A minibinder against an Acinetobacter antitoxin

The starting design is a helical minibinder of 94 residues that lays its first and fourth helices against a mostly helical surface of an antitoxin from Acinetobacter. Every structure and binding effect described here is computed, and none is measured.

Target sequence: MKVVTYSDLRKNLATVLDGVIDDHSPVLVTRQNNQTAVLISLDDFNAYEETAHLLKNPANAKRLRDSIAQIEAGKTINRELIEE

Starting design: SEELIEEIREFAREILRVLQRQARRIRRPEVREELVEIFERREEDFTAESAERLHRELREIIARHPPGLLERIIENNFELLLANLEIIEALERQ

Here is the predicted structure of the unmutated complex.
Amino acid sequence: MKVVTYSDLRKNLATVLDGVIDDHSPVLVTRQNNQTAVLISLDDFNAYEETAHLLKNPANAKRLRDSIAQIEAGKTINRELIEE
Amino acid sequence: SEELIEEIREFAREILRVLQRQARRIRRPEVREELVEIFERREEDFTAESAERLHRELREIIARHPPGLLERIIENNFELLLANLEIIEALERQ
């Protein structure tokens, strides 16, 4: 992640924002009080939020767990038949 | 079961719709157009085998420039789609 000081951001705000937006590249802004912030484009933030909502759906988690359990049950039966 | 397979297919469709929206947000026009072409294919053209080939193509497109956050999100979501397609194939063989 690119790091920019508060002073450099103040001097170069337009250029830094253009890079954040055009390159999809968030910037870490450092401050004197040991606090930091991230500058991120709205499009990138929305993509993160869409992905988060996709993954938080509990029905999808259940579907995957049930699928894995069924596959593992099938593998156990097939291994037994092959070894005989 | 047939019901479980259809539920995983619906999740795969949702992932593909997210990929389509995210690809349209890519700022570099040549990268955007190539990614949109990958994700705008017909659903039936996405098998576990074809998705592996498309994954290599997607990585090559993204690697032409230093990847930003959106490109990494897109690649990760495509890997999730591929995993779902592999799960469907495994279930269908049972």
């Amino acid at each position: 992640m690119k790091v920019v000081t508060y002073s450099d951001l103040r001097k170069n705000l337009a250029t830094v924002l253009d890079g954040v937006i055009d390159d999809h590249s968030p910037v870490l802004v450092t401050r004197q009080n040991n606090q930091t912030a991230v500058l991120i484009s709205l499009d990138d933030f929305n993509a993160y939020e869409e992905t988060a909502h996709l993954l938080k759906n509990p029905a999808n988690a259940k579907r995957l767990r049930d699928s894995i359990a069924q596959i593992e049950a099938g593998k156990t039966i097939n291994r037994e038949l092959i070894e005989e | 079961s047939e019901e479980l397979i259809e539920e995983i297919r619906e999740f795969a469709r949702e992932i593909l719709r997210v990929l389509q929206r995210q690809a349209r947000r890519i700022r570099r026009p040549e990268v955007r157009e190539e990614l949109v072409e990958i994700f705008e294919r017909r659903e039936e053209d996405f098998t576990a085998e074809s998705a592996e080939r498309l994954h290599r193509e997607l990585r090559e497109i993204i690697a032409r420039h230093p990847p930003g956050l959106l490109e990494r999100i897109i690649e990760n979501n495509f890997e999730l789609l591929l995993a779902n397609l592999e799960i469907i194939e495994a279930l269908e063989r049972q």

At one end of the interface, the binder's Arg27 and Arg28 pair with the target's Asp22 and Asp23, and the binder's Leu69 makes a backbone-to-backbone hydrogen bond with target His24. In the middle, the binder's Gln22, Ile73 and Asn77 meet the target helix carrying Ala47, Tyr48 and Thr51. Farther along, binder Phe11 rests on target Leu54, Asn60 and Leu64, and both ends of the binder chain reach the target around Gln70 and Ile71. A script chooses the substitutions, all in the binder, and each trial is built on the running best and compared with it.

Trial 1 makes Asn76Leu/Asn84Ser in helix 4. Asn76 has no steady contact with the target, and Asn84 only grazes target Leu64. The pair comes out ahead in the prediction and becomes the running best. Neither new residue holds a contact, so the interface offers no explanation, although leucine's greater taste for helices could contribute.

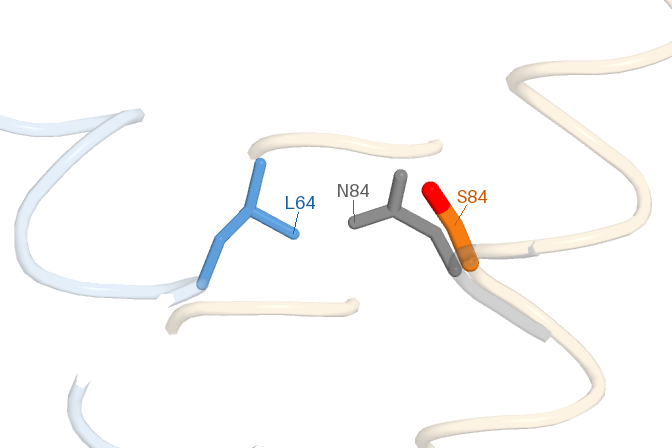
Asn84Ser beside target Leu64, with the old side chain gray, the new one orange and the target's residues blue. Throughout, dashed lines are the polar contacts of just the one model drawn; some don't hold up in repeat predictions, and the text doesn't count them.

Trial 2 brings Ser1Asp/Ile8Val/Glu14Arg to helix 1 and the tip of the chain. Ser1 makes a backbone hydrogen bond with target Gln70, Ile8 lies against target Arg63 and Ser67, and Glu14 rests on target Leu54. Computed binding goes down. Asp1 and Val8 scarcely reach the target, and Arg14 puts a positive charge near target Arg63. Thinner packing and repulsion probably outweigh new bonds elsewhere, including a salt bridge from binder Glu7 to that arginine.

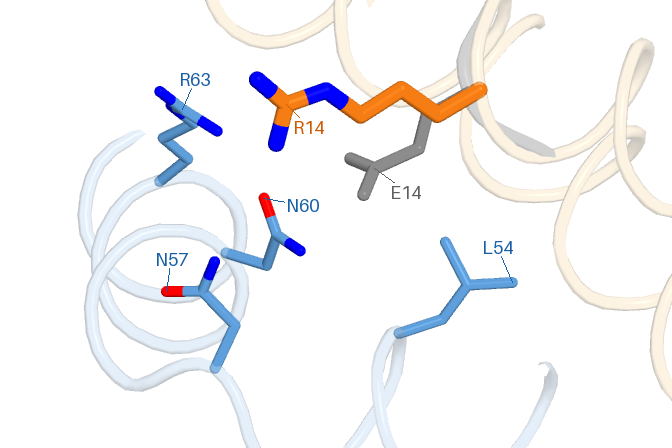
Glu14Arg with target Leu54, Asn57, Asn60 and Arg63.

In trial 3, Glu7Gln/Ile15Met changes the helix 1 residues lying on target Arg63 and Leu54, respectively. The calculation disfavors it. Both replacements keep their partners, but nearby packing is reshuffled and binder Gln22 loses a hydrogen bond to target Glu50. Removing an acid beside an arginine may be part of the cost.

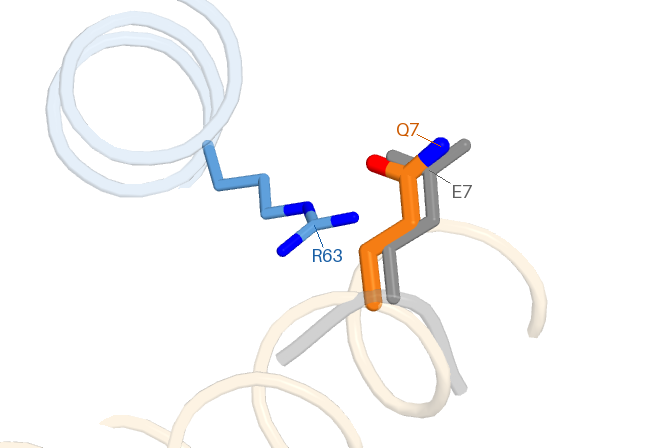
Glu7Gln next to target Arg63.

Trial 4 stays in helix 1 with Leu4Ile/Glu10Asp/Glu14Ser. Leu4 covers target Asp66, Ser67 and Gln70, Glu10 has no steady partner, and Glu14 leans on target Leu54. The variant comes out behind in the prediction. Ile4 loses its hold, Asp10 makes no contact, and Ser14 hardly reaches the leucine. Lost packing is a plausible cause, and all three replacements are also poorer helix formers.

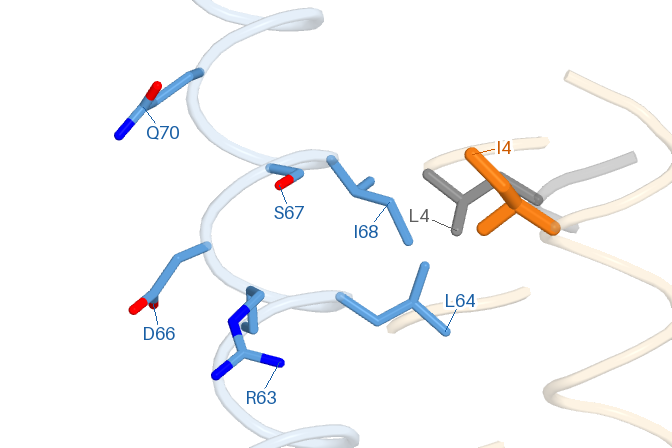
Leu4Ile with target Arg63, Leu64, Asp66, Ser67, Ile68 and Gln70.

Trial 5 is Leu69Gly/Glu71Thr, near the start of helix 4. Besides its backbone bond to target His24, Leu69 sits against target Pro26 and Ile40, while Glu71 just brushes target Asp23 and His24. Computed binding drops sharply. Gly69 keeps the backbone bond but has no side chain to pack, Thr71 is out of contact, and binder Gln22 lets go of target Thr51. Uncovering the nonpolar patch at target Pro26 seems the likeliest cause.

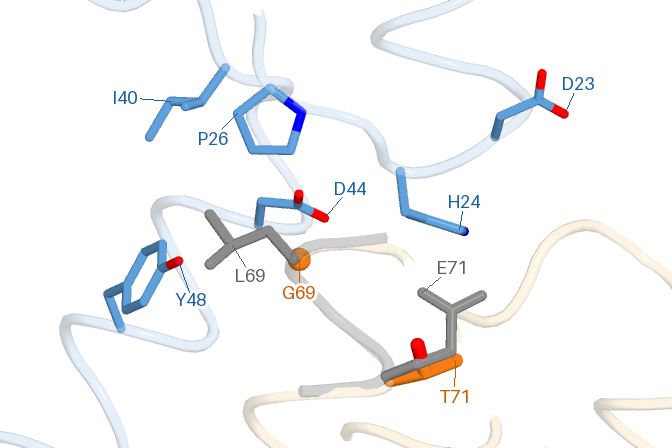
Leu69Gly/Glu71Thr with target Asp23, His24, Pro26, Ile40, Asp44 and Tyr48.

Trial 6 tests Leu4Glu/Phe11Leu, replacing the leucine over target Asp66, Ser67 and Gln70 and the ring on target Asn60 and Leu64. It is disfavored by the calculation. Leu11 keeps the ring's partners, but Glu4 has no steady contact, and binder Ser1 and Ile8 lose contacts too. As with Ile4, the start of helix 1 appears to loosen.

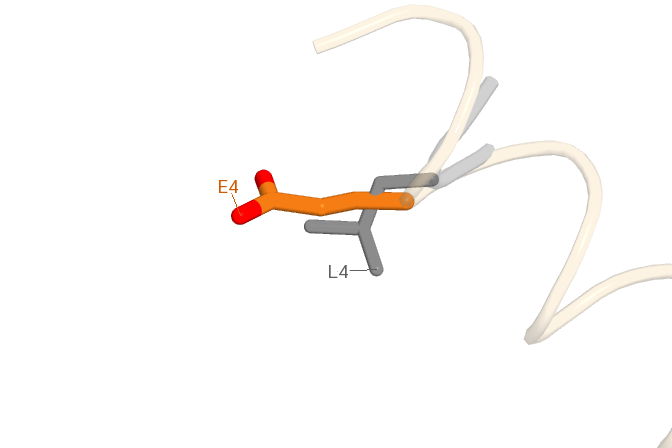
Leu4Glu, with the old binder laid onto the new pose and no target residue close enough to draw.

Trial 7 makes Glu10Ile/Phe11Asp. Glu10 is free of the target, and Phe11 still lies on target Asn60 and Leu64. Computed binding goes up, and this is the new running best. The pose shifts: Asp11 hydrogen bonds to target Asn57 and forms a salt bridge with target Arg63, while Ile10 touches nothing steadily. Binder Ser1 and Leu4 give up contacts, but Leu76, from trial 1, now joins Leu80 on target Leu64. My reading is that the acid satisfies the polar groups while helix 4 takes over the nonpolar surface, though the two substitutions are not tested apart.

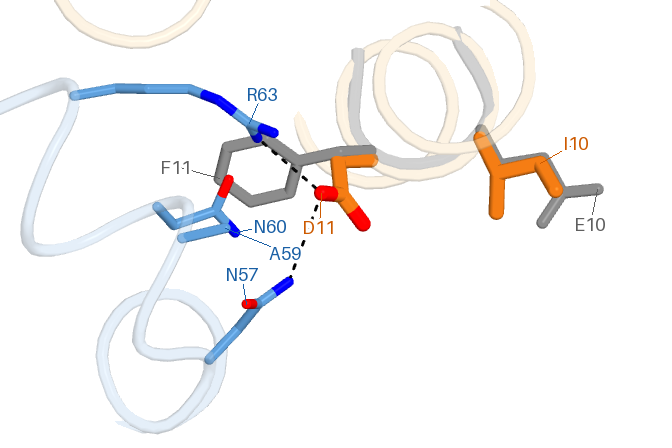
Phe11Asp and Glu10Ile with target Asn57, Ala59, Asn60 and Arg63, the old binder laid onto the new pose.

Trial 8 applies Glu79Thr/Ala83Gly/Ile87Glu along helix 4. Glu79 skims target Ser67 and Ile71, Ala83 skims target Arg63 and Ser67, and Ile87 lies against that arginine. The set is favored by the calculation and carried forward. Thr79 settles on target Leu64 and Ser67, with a backbone hydrogen bond to the serine, and Gly83 stays in faint contact. Glu87 forms a salt bridge with target Arg63, which binder Leu80 now touches as well. Closer packing and charge pairing probably both help, but the credit belongs to the set.

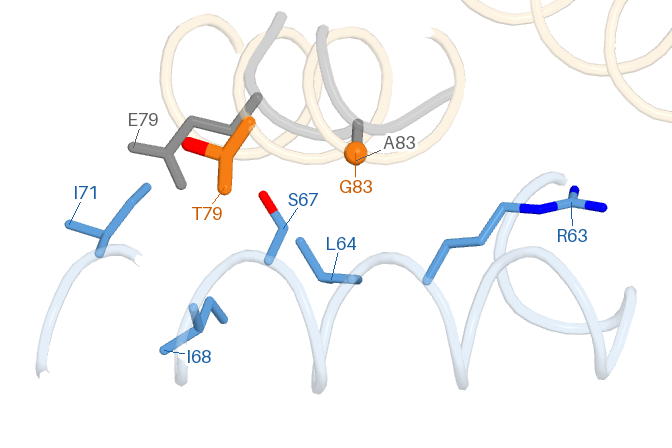
Glu79Thr and Ala83Gly with target Arg63, Leu64, Ser67, Ile68 and Ile71.

In trial 9, Ile8Trp/Leu80Ser alters two neighbors of target Arg63, with Leu80 also covering target Asn60 and Leu64. The result falls far behind in the prediction. Both new residues touch the arginine, and Ser80 makes a backbone hydrogen bond with target Ser67. However, neither position 80 nor binder Thr79 packs against target Leu64 any longer, and the salt bridge from binder Glu87 is gone. Serine likely leaves the nonpolar patch underfilled, and tryptophan may crowd the arginine.

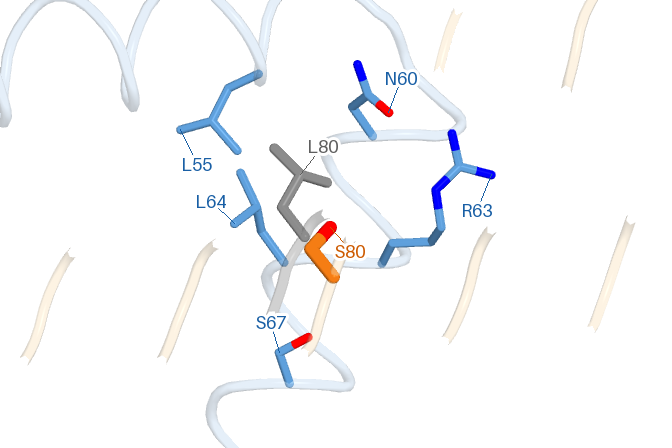
Leu80Ser with target Leu55, Asn60, Arg63, Leu64 and Ser67.

Trial 10 is Val18Tyr/Leu80Arg. Val18, in helix 1, sits on target Leu54, and Leu80 spans target Asn60, Arg63 and Leu64. The calculation strongly disfavors the pair. It cannot place the binder with confidence, so there are no new contacts to trust. A bulky ring at 18, or a positive charge in the nonpolar site beside target Arg63, could each be responsible.

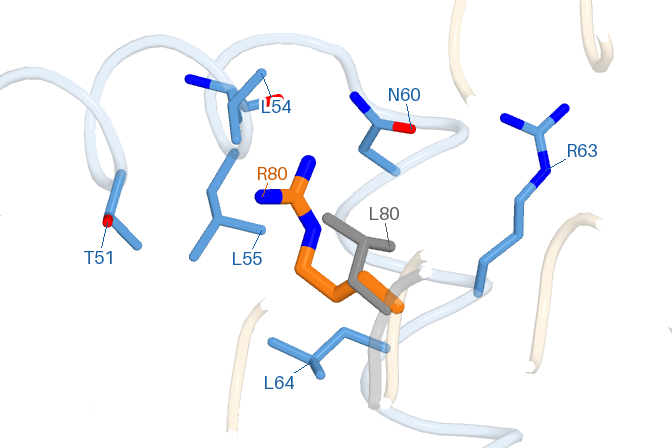
Leu80Arg laid onto the earlier design's pose, with target Thr51, Leu54, Leu55, Asn60, Arg63 and Leu64.

Trial 11 combines Ile15Lys/Leu70Ile, at residues that rest on target Leu54 and His24, respectively. Computed binding goes down steeply. Ile70 keeps the histidine and adds target Ala47. Lys15 keeps the leucine and hydrogen bonds to target Asn60, but brings its charge close to target Arg63, and binder Ile8 and Thr79 lose contacts in that region. As with Arg14, repulsion is a reasonable suspect.

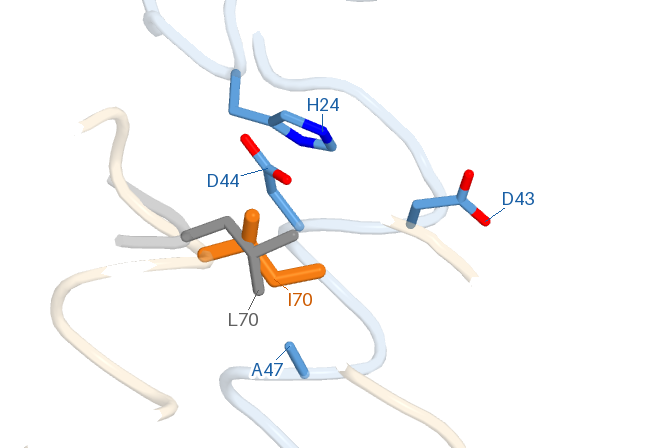
Leu70Ile with target His24, Asp43, Asp44 and Ala47.

Trial 12 makes Val18Lys/Leu69Asn, exchanging the valine on target Leu54 and the leucine at target His24 and Pro26. It comes out behind in the prediction. Lys18 lies along target Glu50 and Leu54, and Asn69 keeps the old contacts while adding a hydrogen bond to target Tyr48. Meanwhile, binder Gln22 loses its bonds to the backbone of target Ala47 and to Thr51. The new polar contacts apparently fail to repay that loss and the removal of nonpolar side chains.

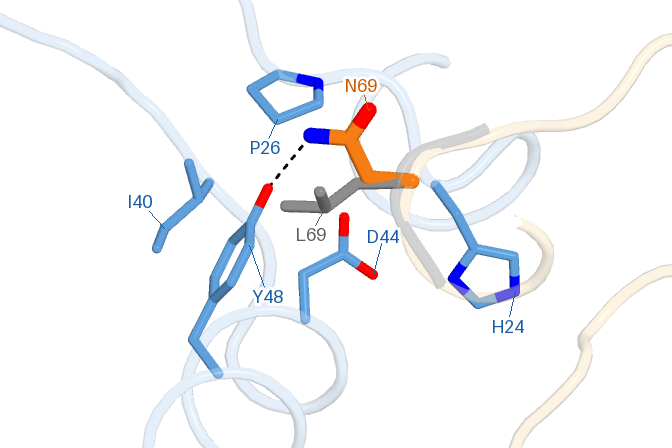
Leu69Asn with target His24, Pro26, Ile40, Asp44 and Tyr48.

Trial 13 introduces Val18Leu/Ser84Trp, where Val18 touches target Leu54 and Ser84 only just reaches target Arg63. This is heavily disfavored by the calculation. Leu18 moves off the target leucine onto Glu50, and Trp84 lies against the arginine, while binder Asp11 loses both its hydrogen bond and its salt bridge. The added bulk probably disturbs that network. Every larger residue tried at 18 accompanies a loss, though always with a second substitution.

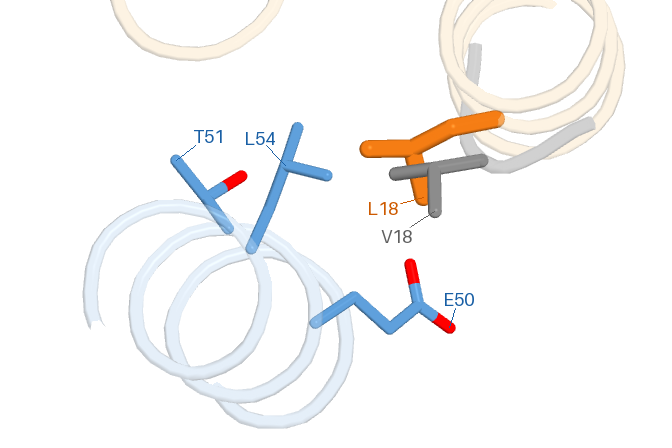
Val18Leu with target Glu50, Thr51 and Leu54.

Trial 14 is Arg21Lys/Leu69Met. Arg21, in helix 1, forms a salt bridge with target Glu50, and Leu69 holds target His24 and Pro26. Computed binding is essentially unchanged, and the running best stays. Lys21 keeps the bridge, and Met69 keeps the leucine's contacts while extending to target Ile40 and Tyr48. Set beside glycine and asparagine, this suggests that position 69 needs a sizeable nonpolar side chain.

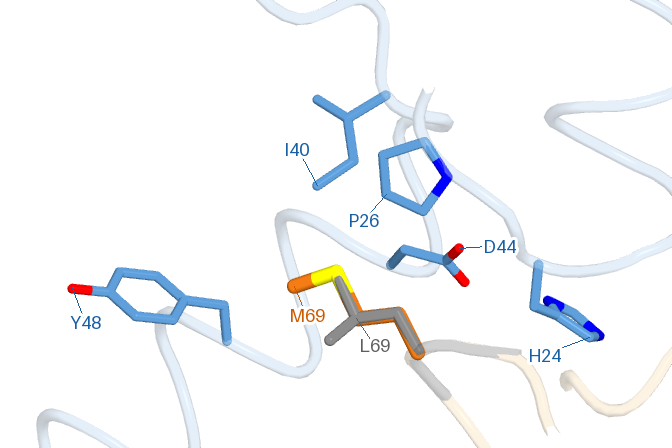
Leu69Met with target His24, Pro26, Ile40, Asp44 and Tyr48.

Trial 15 makes Arg21Pro/Ile73Leu, changing the partner of target Glu50 and the helix 4 residue on target Ala47 and Tyr48. The prediction puts it about level, and it is not adopted. Leu73 keeps both contacts and adds target Thr51. Pro21 has no partner, and binder Gln22 and Thr79 each lose a hydrogen bond. The bridge at 21 may matter little, or the leucine may compensate; the contacts do not explain why a proline in a helix is tolerated.

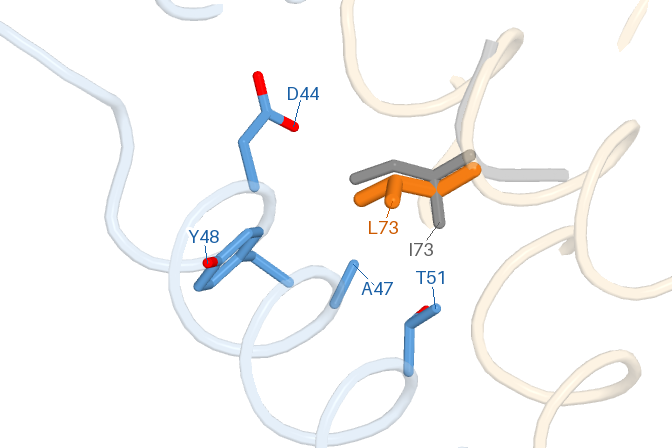
Ile73Leu with target Asp44, Ala47, Tyr48 and Thr51.

Trial 16 is Arg25Trp/Gly68Arg. Arg25, in helix 1, lies on target Asp43 and pairs with Glu50, while Gly68, in a loop, grazes target Asp23, His24 and Ser25. Computed binding goes down. Trp25 spreads over target Asp43, Asn46, Ala47 and Glu50, and Arg68 hydrogen bonds to target Ser25 and the backbone of Asp23. Yet the salt bridge at 25 is lost, as is the bond from binder Gln22 to target Thr51. Those interactions, or the glycine's backbone freedom, may be worth more than the added contact.

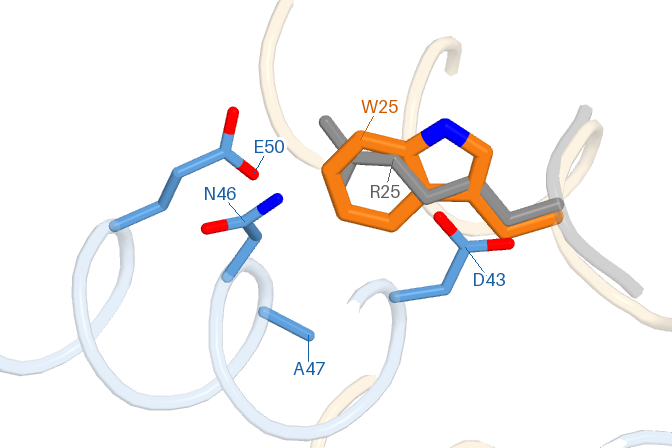
Arg25Trp with target Asp43, Asn46, Ala47 and Glu50.

The best design overall is the one from trial 8, carrying Glu10Ile/Phe11Asp/Asn76Leu/Glu79Thr/Ala83Gly/Asn84Ser/Ile87Glu. It comes out far ahead of the start in the prediction, with a confidently modelled interface.

Final design: SEELIEEIRIDAREILRVLQRQARRIRRPEVREELVEIFERREEDFTAESAERLHRELREIIARHPPGLLERIIELNFTLLLGSLEEIEALERQ

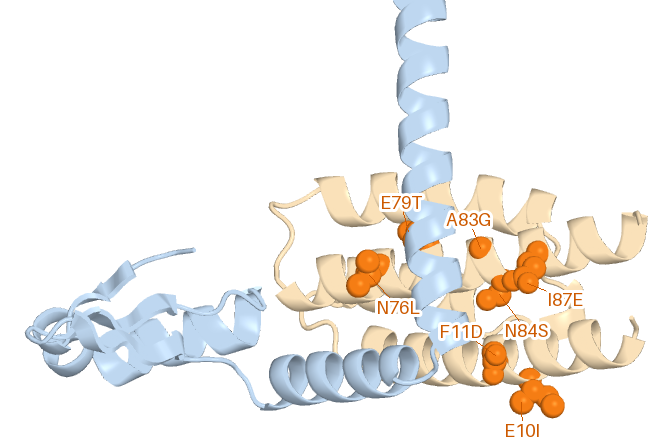
The whole final complex, with the target pale blue, the binder pale orange and the side chains that differ from the start as orange spheres.

Since substitutions always come in groups, the lessons for single positions are inferences. Around target Arg63, the predictions favor acids at binder positions 11 and 87, and disfavor variants with positive charge at 14, 15 or 80 or tryptophan at 8 or 84. They favor covering target Leu64 with the binder's Leu76, Thr79 and Leu80, and target Leu54 with Ile15 and a compact Val18. Position 69 does best with leucine or methionine against target Pro26, rather than glycine or asparagine, and 73 accepts isoleucine or leucine over target Ala47 and Tyr48. The favored designs also keep the binder's Gln22 and Asn77 hydrogen bonded to target Thr51, and its Arg25, Arg27 and Arg28 facing the target's Glu50, Asp22 and Asp23, though of these only Arg25 is ever substituted. Extra contacts that come at the expense of this packing and charge pairing bring no predicted gain.